The target is UPF0122 protein M1R53_03190, from Eubacteriales. Its binding site is a mostly helical surface where hydrophobic side chains lie among charged ones, and the binder is a nanobody (VHH). All structures and effects on binding described here come from computation, with nothing measured in the laboratory.

Target sequence: MKVLDDYIYIGRLLDFYGSLLTESESKSVDYYYNEDYSLTEIAELLSISRQAVSLNIKRAIDKLKSFEDALKLIEKFEKKKEDKEKLEIIFKGLSSCDDIDEIKGRIKEAEEIIKEM

Starting nanobody: EVQLVESGGGLVQPGGSLRLSCAASGVTTRNSAMGWFRQAPGKGREFVATHLIRGSERRTNYADSVKGRFTISRDNAGNSVYLQMNSLRAEDTAVYYCLFVQLDGSSGMIEPAYWGQGTQVTVSS

The two are predicted to dock like this:
């Protein structure tokens, strides 16, 4: 059974690291998680046993996770997205602020975020 | 044409040390990762260590099984990567493969990767 959180996470892994899979691995994971085919349907499409499909998917997911362990690209991307959202909130608040000390504080906060980006 | 040249493998006793090297030619290093994966007999290829360059940032990552024993480094130009392997154990026996991946500079997504031919590391008494 597939759950939504698995779909989202595996989809993210495929977006960043899918090019590092073999064609067979990529097709199996894509059919299962992106096309929502059952293991039986994938086995028919690929002309292999259902057990082989299940093993291919497990191996491919393990490989994708090892690349995130190695490179941390998803982690960095999500941090950058969060920082961008924080900056947008800060700048939107500045447009309605009349207090010079508050404005200076918010600018300093934005500078700290940018420094860490 | 991208070429990866690996060296430094060999036979060593448990507790010994080896230093692997990998030189990449035909590459742009500004936004790239280099590192090492290994494959033991009868097992899949597993992550060992990477060195990533992104802009001015340089970052290393290690598999839990090698932390504290292995150190990855990369020259200033970024064309060569080195793996210092200390306190070697029998389970470190594997073919070690050099990896080069080009990153998409805007999103960080990986282009197709290049792999070396591999260098054998054997830890045996």
């Amino acid at each position: 059974m597939k759950v939504l959180d698995d779909y989202i996470y595996i989809g993210r892994l495929l977006d960043f690291y899918g090019s590092l899979l073999t064609e067979s691995e990529s097709k199996s994971v894509d059919y299962y998680y992106n096309e929502d085919y059952s293991l039986t349907e994938i086995a028919e499409l690929l002309s292999i046993s259902r057990q082989a499909v299940s093993l291919n998917i497990k191996r491919a997911i393990d490989k994708l996770k090892s690349f995130e362990d190695a490179l941390k690209l998803i982690e960095k991307f999500e941090k950058k997205k969060e920082d961008k959202e924080k900056l947008e909130i800060i700048f939107k608040g500045l447009s309605s602020c009349d207090d010079i000390d508050e404005i200076k504080g918010r600018i300093k906060e934005a500078e700290e975020i940018i420094k860490e980006m | 044409e991208v070429q990866l040249v690996e060296s430094g493998g060999g036979l060593v006793q448990p507790g010994g040390s080896l230093r692997l090297s990998c030189a990449a030619s035909g590459v742009t290093t500004r936004n790239s990762a280099m590192g090492w994966f290994r494959q033991a007999p009868g097992k899949g290829r597993e992550f060992v260590a990477t060195h990533l360059i992104r802009g001015s940032e340089r970052r290393t990552n290690y598999a839990d099984s090698v932390k504290g024993r292995f150190t990855i480094s990369r020259d200033n130009a970024g064309n060569s990567v080195y793996l210092q392997m200390n306190s070697l154990r029998a389970e470190d026996t594997a073919v070690y493969y050099c990896l080069f991946v080009q990153l998409d500079g805007s999103s960080g997504m990986i282009e197709p990767a290049y792999w070396g031919q591999g260098t054998q590391v054997t830890v045996s008494s």

Residues are numbered sequentially along each chain, not by an antibody scheme. At the start, the nanobody's framework residues Phe37 and Trp115 rest on target Phe67, and its Phe47 lies against target Asp69 and Ala70. Binder Thr50 and Asn61 hydrogen-bond to the backbone of target Ala70. In CDR2, Leu52 meets target Leu71, and Glu57 forms a salt bridge with target Lys76, which also lies near the like charge of binder Arg59. In CDR3, Leu103 contacts target Leu73.

Each candidate carries mutations in the nanobody and is compared with the reference, the best design up to that point.

## Candidate 1: Met109 to Tyr

Computationally, the binder carrying Met109 to Tyr binds less well than the reference. This CDR3 methionine only grazes target Phe16. An aromatic ring might seem a natural partner for phenylalanine, but the variant cannot be placed reliably on the target, so no contacts explain the result. Methionine stays.

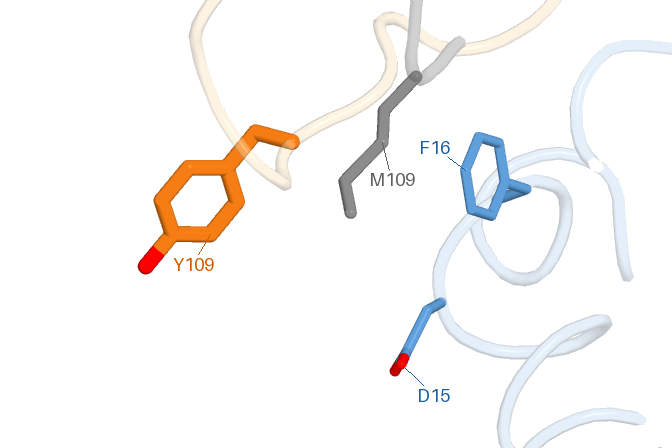
Met109 to Tyr is overlaid on the reference pose, with the old side chain in gray, the new one in orange, and target Asp15 and Phe16 in blue. The close-ups each come from a single predicted structure, whose polar contacts are dashed; the text follows the consensus of the predictions, so the two can differ.

## Candidate 2: Thr50 to Phe

For Thr50 to Phe, the prediction is weaker binding. Thr50, in CDR2, both nestles against target Ala70 and hydrogen-bonds to its backbone. Phenylalanine has no hydroxyl and needs much more room, which may be why no dependable binding arrangement emerges. Threonine is retained.

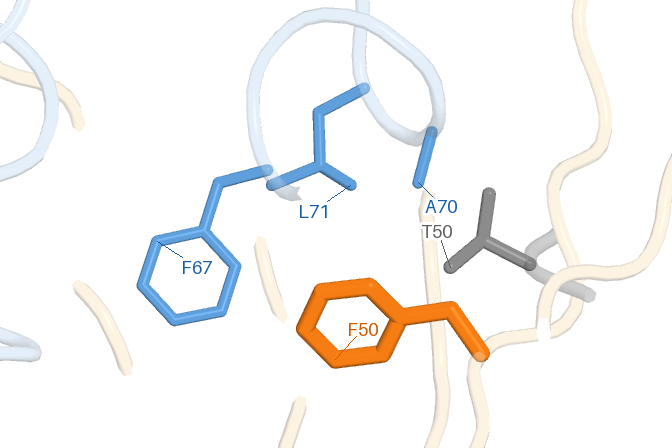
Thr50 to Phe is shown with target Phe67, Ala70 and Leu71.

## Candidate 3: Gly108 to Met

The Gly108 to Met variant is expected to bind the target less well. Gly108, in CDR3, brushes target Phe16 and Leu73, while the placement of the variant is uncertain. Glycine permits unusual backbone angles, and the loop in its present form may need that freedom. The reference is unchanged.

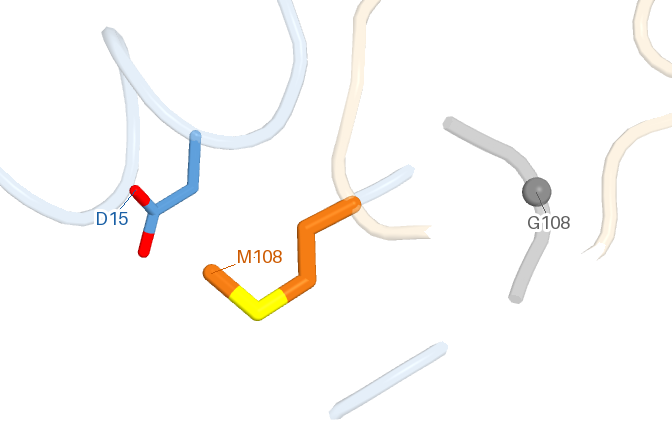
Gly108 to Met is overlaid on the reference pose beside target Asp15.

## Candidate 4: Ala113 to Leu

Should Ala113 be changed to Leu, recognition of the target is predicted to deteriorate. This CDR3 alanine lightly touches target Leu20. Leucine could in principle extend the hydrophobic contact, but the variant has no well-defined fit, perhaps because space is limited. Alanine stays.

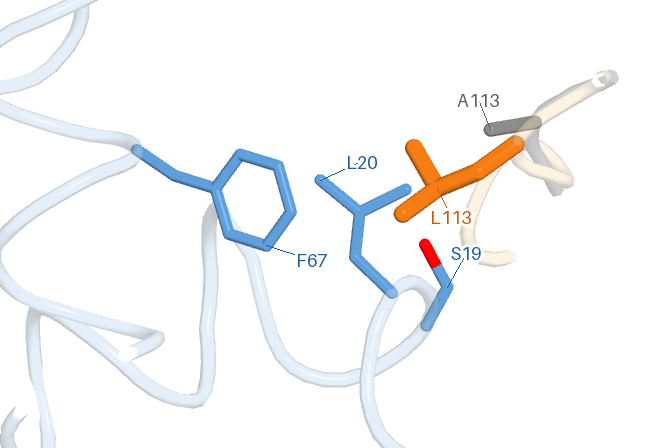
Ala113 to Leu is overlaid on the reference pose with target Ser19, Leu20 and Phe67.

## Candidate 5: Met109 to Gly

In computed binding, the nanobody carrying Met109 to Gly compares unfavorably with the reference. The mutation removes the side chain near target Phe16, and no reliable complex results. Even that light contact may be useful, or a second consecutive glycine may loosen CDR3 too much. The mutation is dropped.

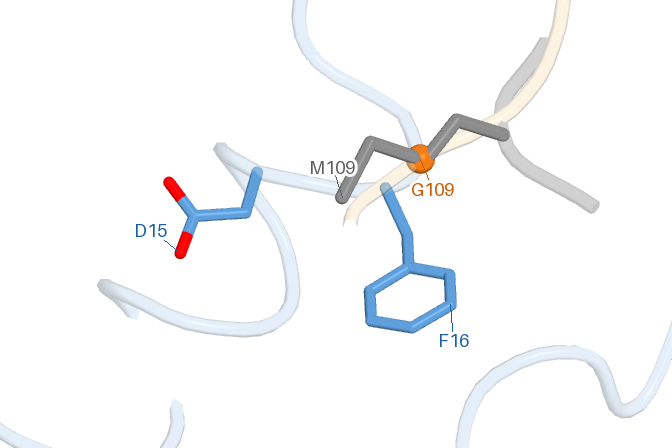
Met109 to Gly is shown with target Asp15 and Phe16.

## Candidate 6: Gly108 to Met and Pro112 to Ala

For Gly108 to Met together with Pro112 to Ala, the prediction is stronger binding. In CDR3, Met108 keeps the glycine's light touch on target Leu73 but not on Phe16, and Ala112 gives up the proline's marginal contact with target Ser19. Binder Arg54 also comes near the like charge of target Lys76.

These contacts do not explain the gain. Since Met108 alone is unfavorable, removing the rigid proline may let the loop accommodate it, although Ala112 is not examined alone. Both mutations enter the reference.

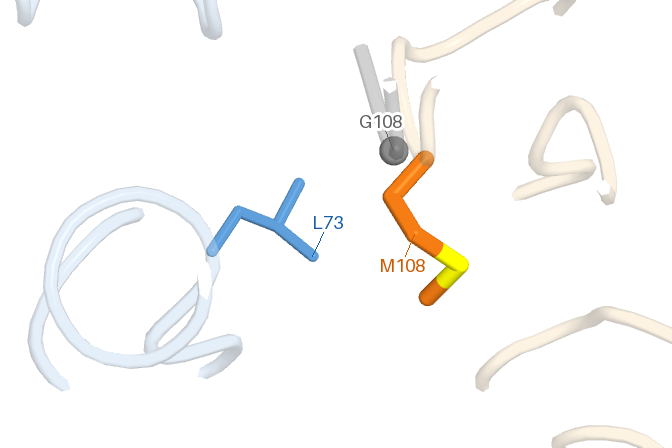
Gly108 to Met is shown with target Leu73.

## Candidate 7: Thr50 to Leu

The Thr50 to Leu variant is expected to bind far less well. Leucine cannot reproduce the threonine hydroxyl's bonding to the backbone of target Ala70, and the variant finds no convincing position. Two larger hydrophobic replacements now suggest that this spot suits a small hydrogen-bonding side chain. Threonine stays.

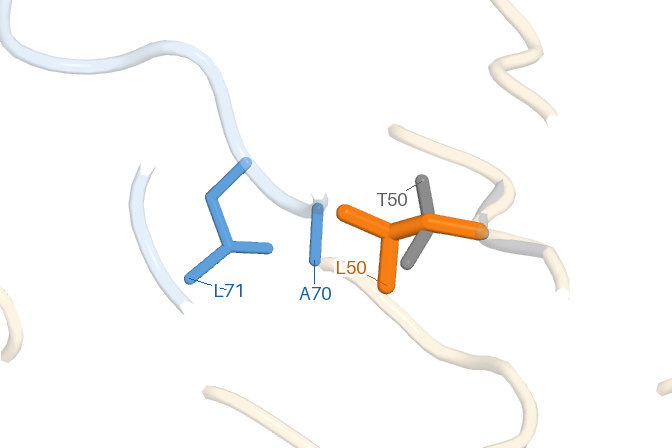
Thr50 to Leu is overlaid on the reference pose with target Ala70 and Leu71.

## Candidate 8: Met109 to Tyr

Should Met109 be changed to Tyr in the current reference, recognition is predicted to improve. Met109 by now lies firmly against target Phe16, and tyrosine preserves that contact. Elsewhere, binder Val101 gains contact with target Leu71 and binder Met108 with target Phe77, while binder Arg59 no longer holds its charge close to target Lys76.

The same mutation is unfavorable in the starting nanobody, so its value depends on the changes at positions 108 and 112, which plausibly reshape the loop to accept a ring. Tyr109 is carried forward.

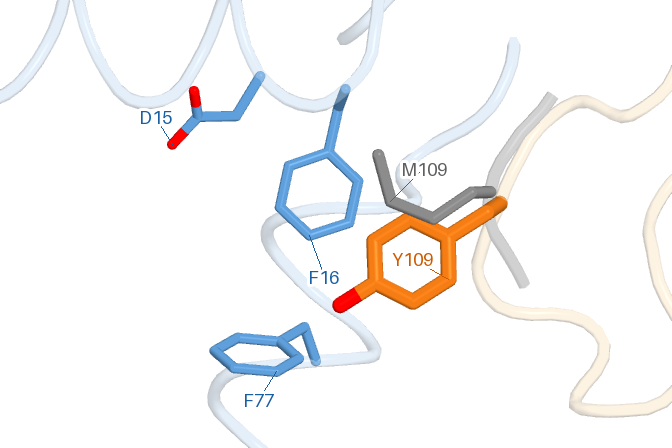
Met109 to Tyr is shown with target Asp15, Phe16 and Phe77.

## Candidate 9: Leu103 to Asn and Ser106 to Glu

Computationally, the binder carrying Leu103 to Asn and Ser106 to Glu binds much more weakly than the reference. In CDR3, polar Asn103 only skims target Leu73, where leucine sits snugly, and Glu106 makes no more than the serine's faint contact with target Lys80. Binder Met108 shifts from target Phe77 to Leu73, Tyr109 loses its hold on target Phe16, and binder Asn61 loses its bond to target Ala70. The disruption cannot be assigned to either mutation alone, and neither is kept.

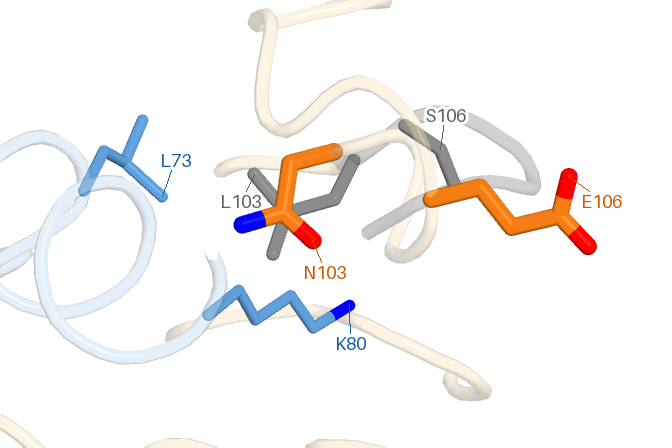
Leu103 to Asn and Ser106 to Glu are shown with target Leu73 and Lys80.

## Candidate 10: Leu99 to Arg and Ile110 to Met

For Leu99 to Arg with Ile110 to Met, both in CDR3, the prediction is far weaker binding. Leu99 has no persistent target contact, whereas Ile110 sits among target Tyr17, Leu20 and Leu73. The variant's position is unresolved. A charge near a hydrophobic interface, a longer side chain at position 110, or both could be responsible. The pair is discarded.

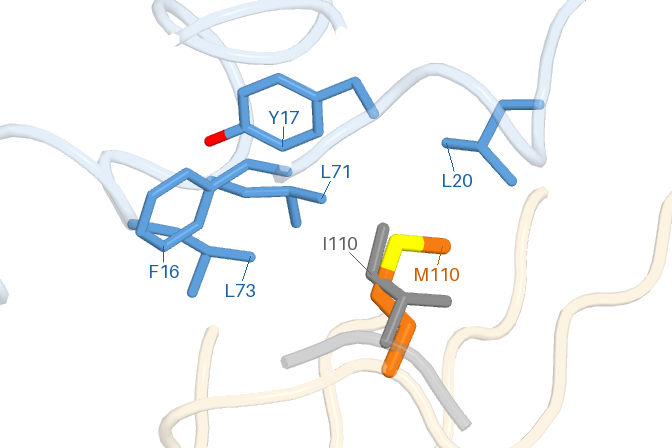
Ile110 to Met is overlaid on the reference pose with target Phe16, Tyr17, Leu20, Leu71 and Leu73.

## Candidate 11: Ile110 to Val

The Ile110 to Val variant is expected to bind the target better. Valine keeps the contacts with target Tyr17 and Leu20 and gives up Leu73, while its backbone now hydrogen-bonds to target Ser19 and to the backbone of target Phe16. Being one carbon smaller but still branched, it probably lets the main chain settle closer.

Elsewhere, binder Thr50 reaches target Leu71, binder Leu99 meets target Phe67, and binder Asn61 bonds to the backbone of target Asp69. Binder Phe37, Arg54 and Leu103 lose their packing against target Phe67, Lys76 and Leu73, respectively. Val110 joins the reference.

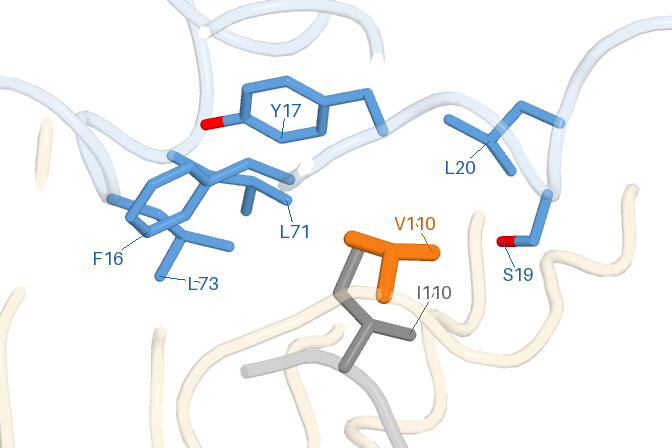
Ile110 to Val is shown with target Phe16, Tyr17, Ser19, Leu20, Leu71 and Leu73.

## Candidate 12: Glu57 to Gln

Should Glu57 be changed to Gln, recognition is predicted to weaken. This CDR2 glutamate no longer has a stable target contact, and glutamine merely brushes target Lys76 and Met117. Binder Leu103 regains target Leu73, but binder Glu111 loses its backbone hydrogen bond to target Ser19, and binder Ala113 leaves target Phe67. The negative charge may help at a distance, although the local contacts do not establish this. Glutamate stays.

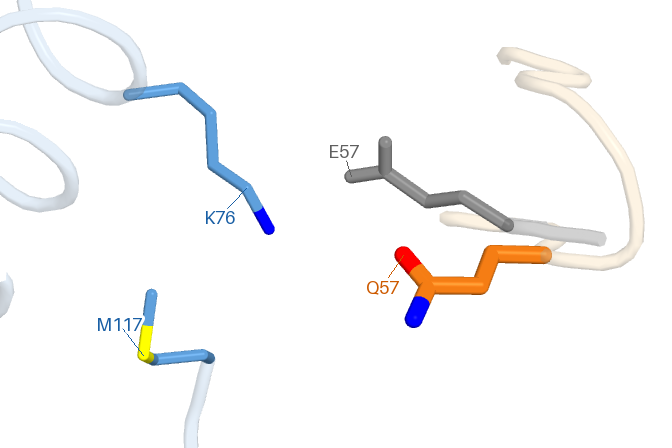
Glu57 to Gln is shown with target Lys76 and Met117.

## Candidate 13: Tyr109 to Met

In computed binding, the nanobody carrying Tyr109 to Met falls short of the reference. Both side chains lie against target Asp15 and Phe16. With methionine, however, binder Glu111 and Ala113 lose their respective contacts with target Ser19 and Phe67. Binder Arg54 nears the like charge of target Lys80, and binder Leu103 returns to target Leu73. The stiffer ring may hold the neighboring loop in place, and tyrosine is retained.

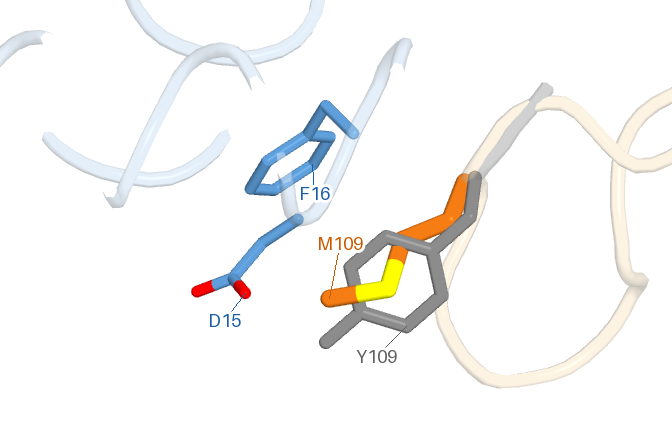
Tyr109 to Met is shown with target Asp15 and Phe16.

## Candidate 14: Tyr109 to Glu and Glu111 to Ser

For Tyr109 to Glu with Glu111 to Ser, the prediction is much weaker binding. Glu109 still contacts target Asp15 and Phe16, but it sets an acid beside another acid and a hydrophobic ring. Ser111 only grazes target Ser19, without the backbone hydrogen bond. Binder Arg54, Leu103 and Ala113 change contacts as in the preceding candidate. Either CDR3 mutation could contribute, and both are dropped.

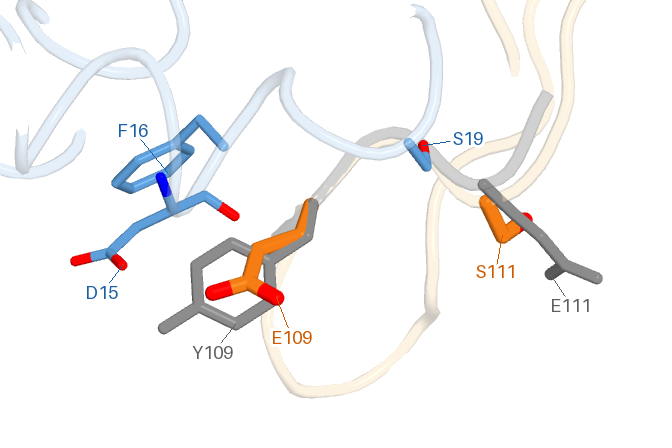
Tyr109 to Glu and Glu111 to Ser are shown with target Asp15, Phe16 and Ser19.

## Candidate 15: Arg59 to Glu

The Arg59 to Glu variant is expected to bind less well. In the reference, this CDR2 arginine hydrogen-bonds to the backbone of target Leu71 and lies along target Lys76. Glutamate instead forms a salt bridge with that lysine, which binder Arg54 now also contacts. However, binder Thr50, Asn61 and Leu99 lose their respective contacts with target Leu71, Asp69 and Phe67. The charge pair apparently does not repay these losses, and arginine stays.

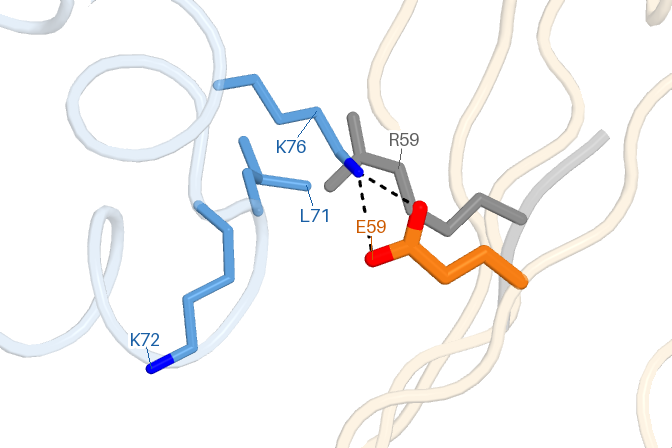
Arg59 to Glu is shown with target Leu71, Lys72 and Lys76.

## Candidate 16: Leu103 to Pro

Should Leu103 be changed to Pro, recognition is predicted to deteriorate sharply. Leu103 now touches target Leu73 only lightly, yet the variant cannot be positioned with confidence. Proline restricts the backbone and removes an amide hydrogen, so a distorted CDR3 is a likelier cause than the lost contact. Leucine is retained.

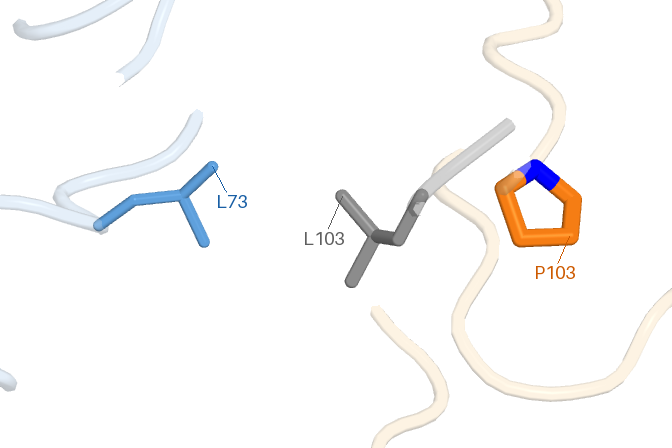
Leu103 to Pro is overlaid on the reference pose beside target Leu73.

## Candidate 17: Ala113 to His

Computationally, the binder carrying Ala113 to His binds less well than the reference. Alanine fits against target Phe67, whereas histidine lies against target Leu20. Binder Phe37, Asn61 and Leu103 gain contacts with target Phe67, Lys72 and Leu73, respectively, but binder Glu111 loses its backbone bond to target Ser19. As with leucine here, extra bulk may displace the loop. Alanine stays.

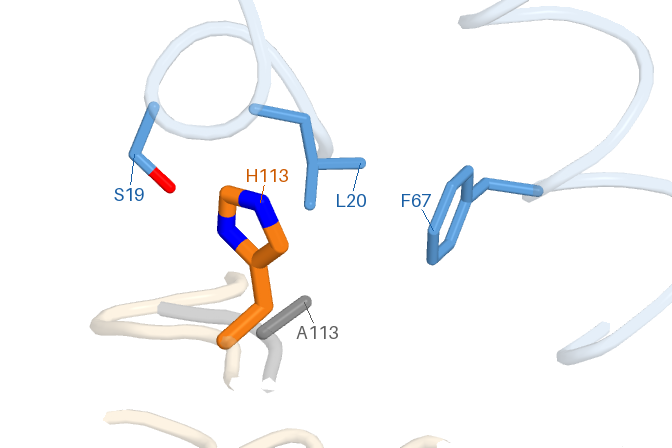
Ala113 to His is shown with target Ser19, Leu20 and Phe67.

## The resulting design

Candidate 11 is the best design overall, combining Gly108 to Met, Met109 to Tyr, Ile110 to Val and Pro112 to Ala, all in CDR3. It is predicted to bind far better than the starting nanobody, although confidence in its modelled interface is moderate.

Final nanobody: EVQLVESGGGLVQPGGSLRLSCAASGVTTRNSAMGWFRQAPGKGREFVATHLIRGSERRTNYADSVKGRFTISRDNAGNSVYLQMNSLRAEDTAVYYCLFVQLDGSSMYVEAAYWGQGTQVTVSS

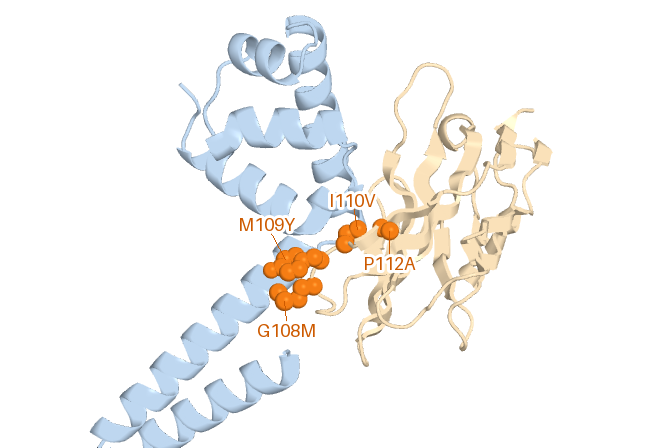
The final complex shows the target in pale blue and the binder in pale orange, with side chains that differ from the start as orange spheres.

The predictions favor a binder that combines hydrophobic packing with hydrogen bonds involving the backbone. Around target Asp69, Ala70 and Leu71, binder Thr50, Arg59 and Asn61 supply the bonds, while Phe37, Phe47 and Val101 supply nonpolar surface. Binder Leu99, Ala113 and Trp115 cover target Phe67.

Along target Asp15 to Leu20, the favored CDR3 has an aromatic residue at 109 and a compact, branched one at 110, with the backbone at 110 and 111 close enough to hydrogen-bond. Binder Met108 reaches target Phe77, but both it and Tyr109 are favored only in loops where alanine replaces Pro112.

The predictions disfavor bulky replacements at binder positions 50 and 113, proline at 103, glycine at 109, neutralizing Glu57, and trading Arg59 for a salt bridge. They also strongly disfavor the paired mutations that put charged or polar residues at hydrophobic positions 99, 103 or 109, though the individual effects are not separated. Above all, they favor preserving the backbone hydrogen bonds on both parts of the site over adding side-chain contacts at their expense.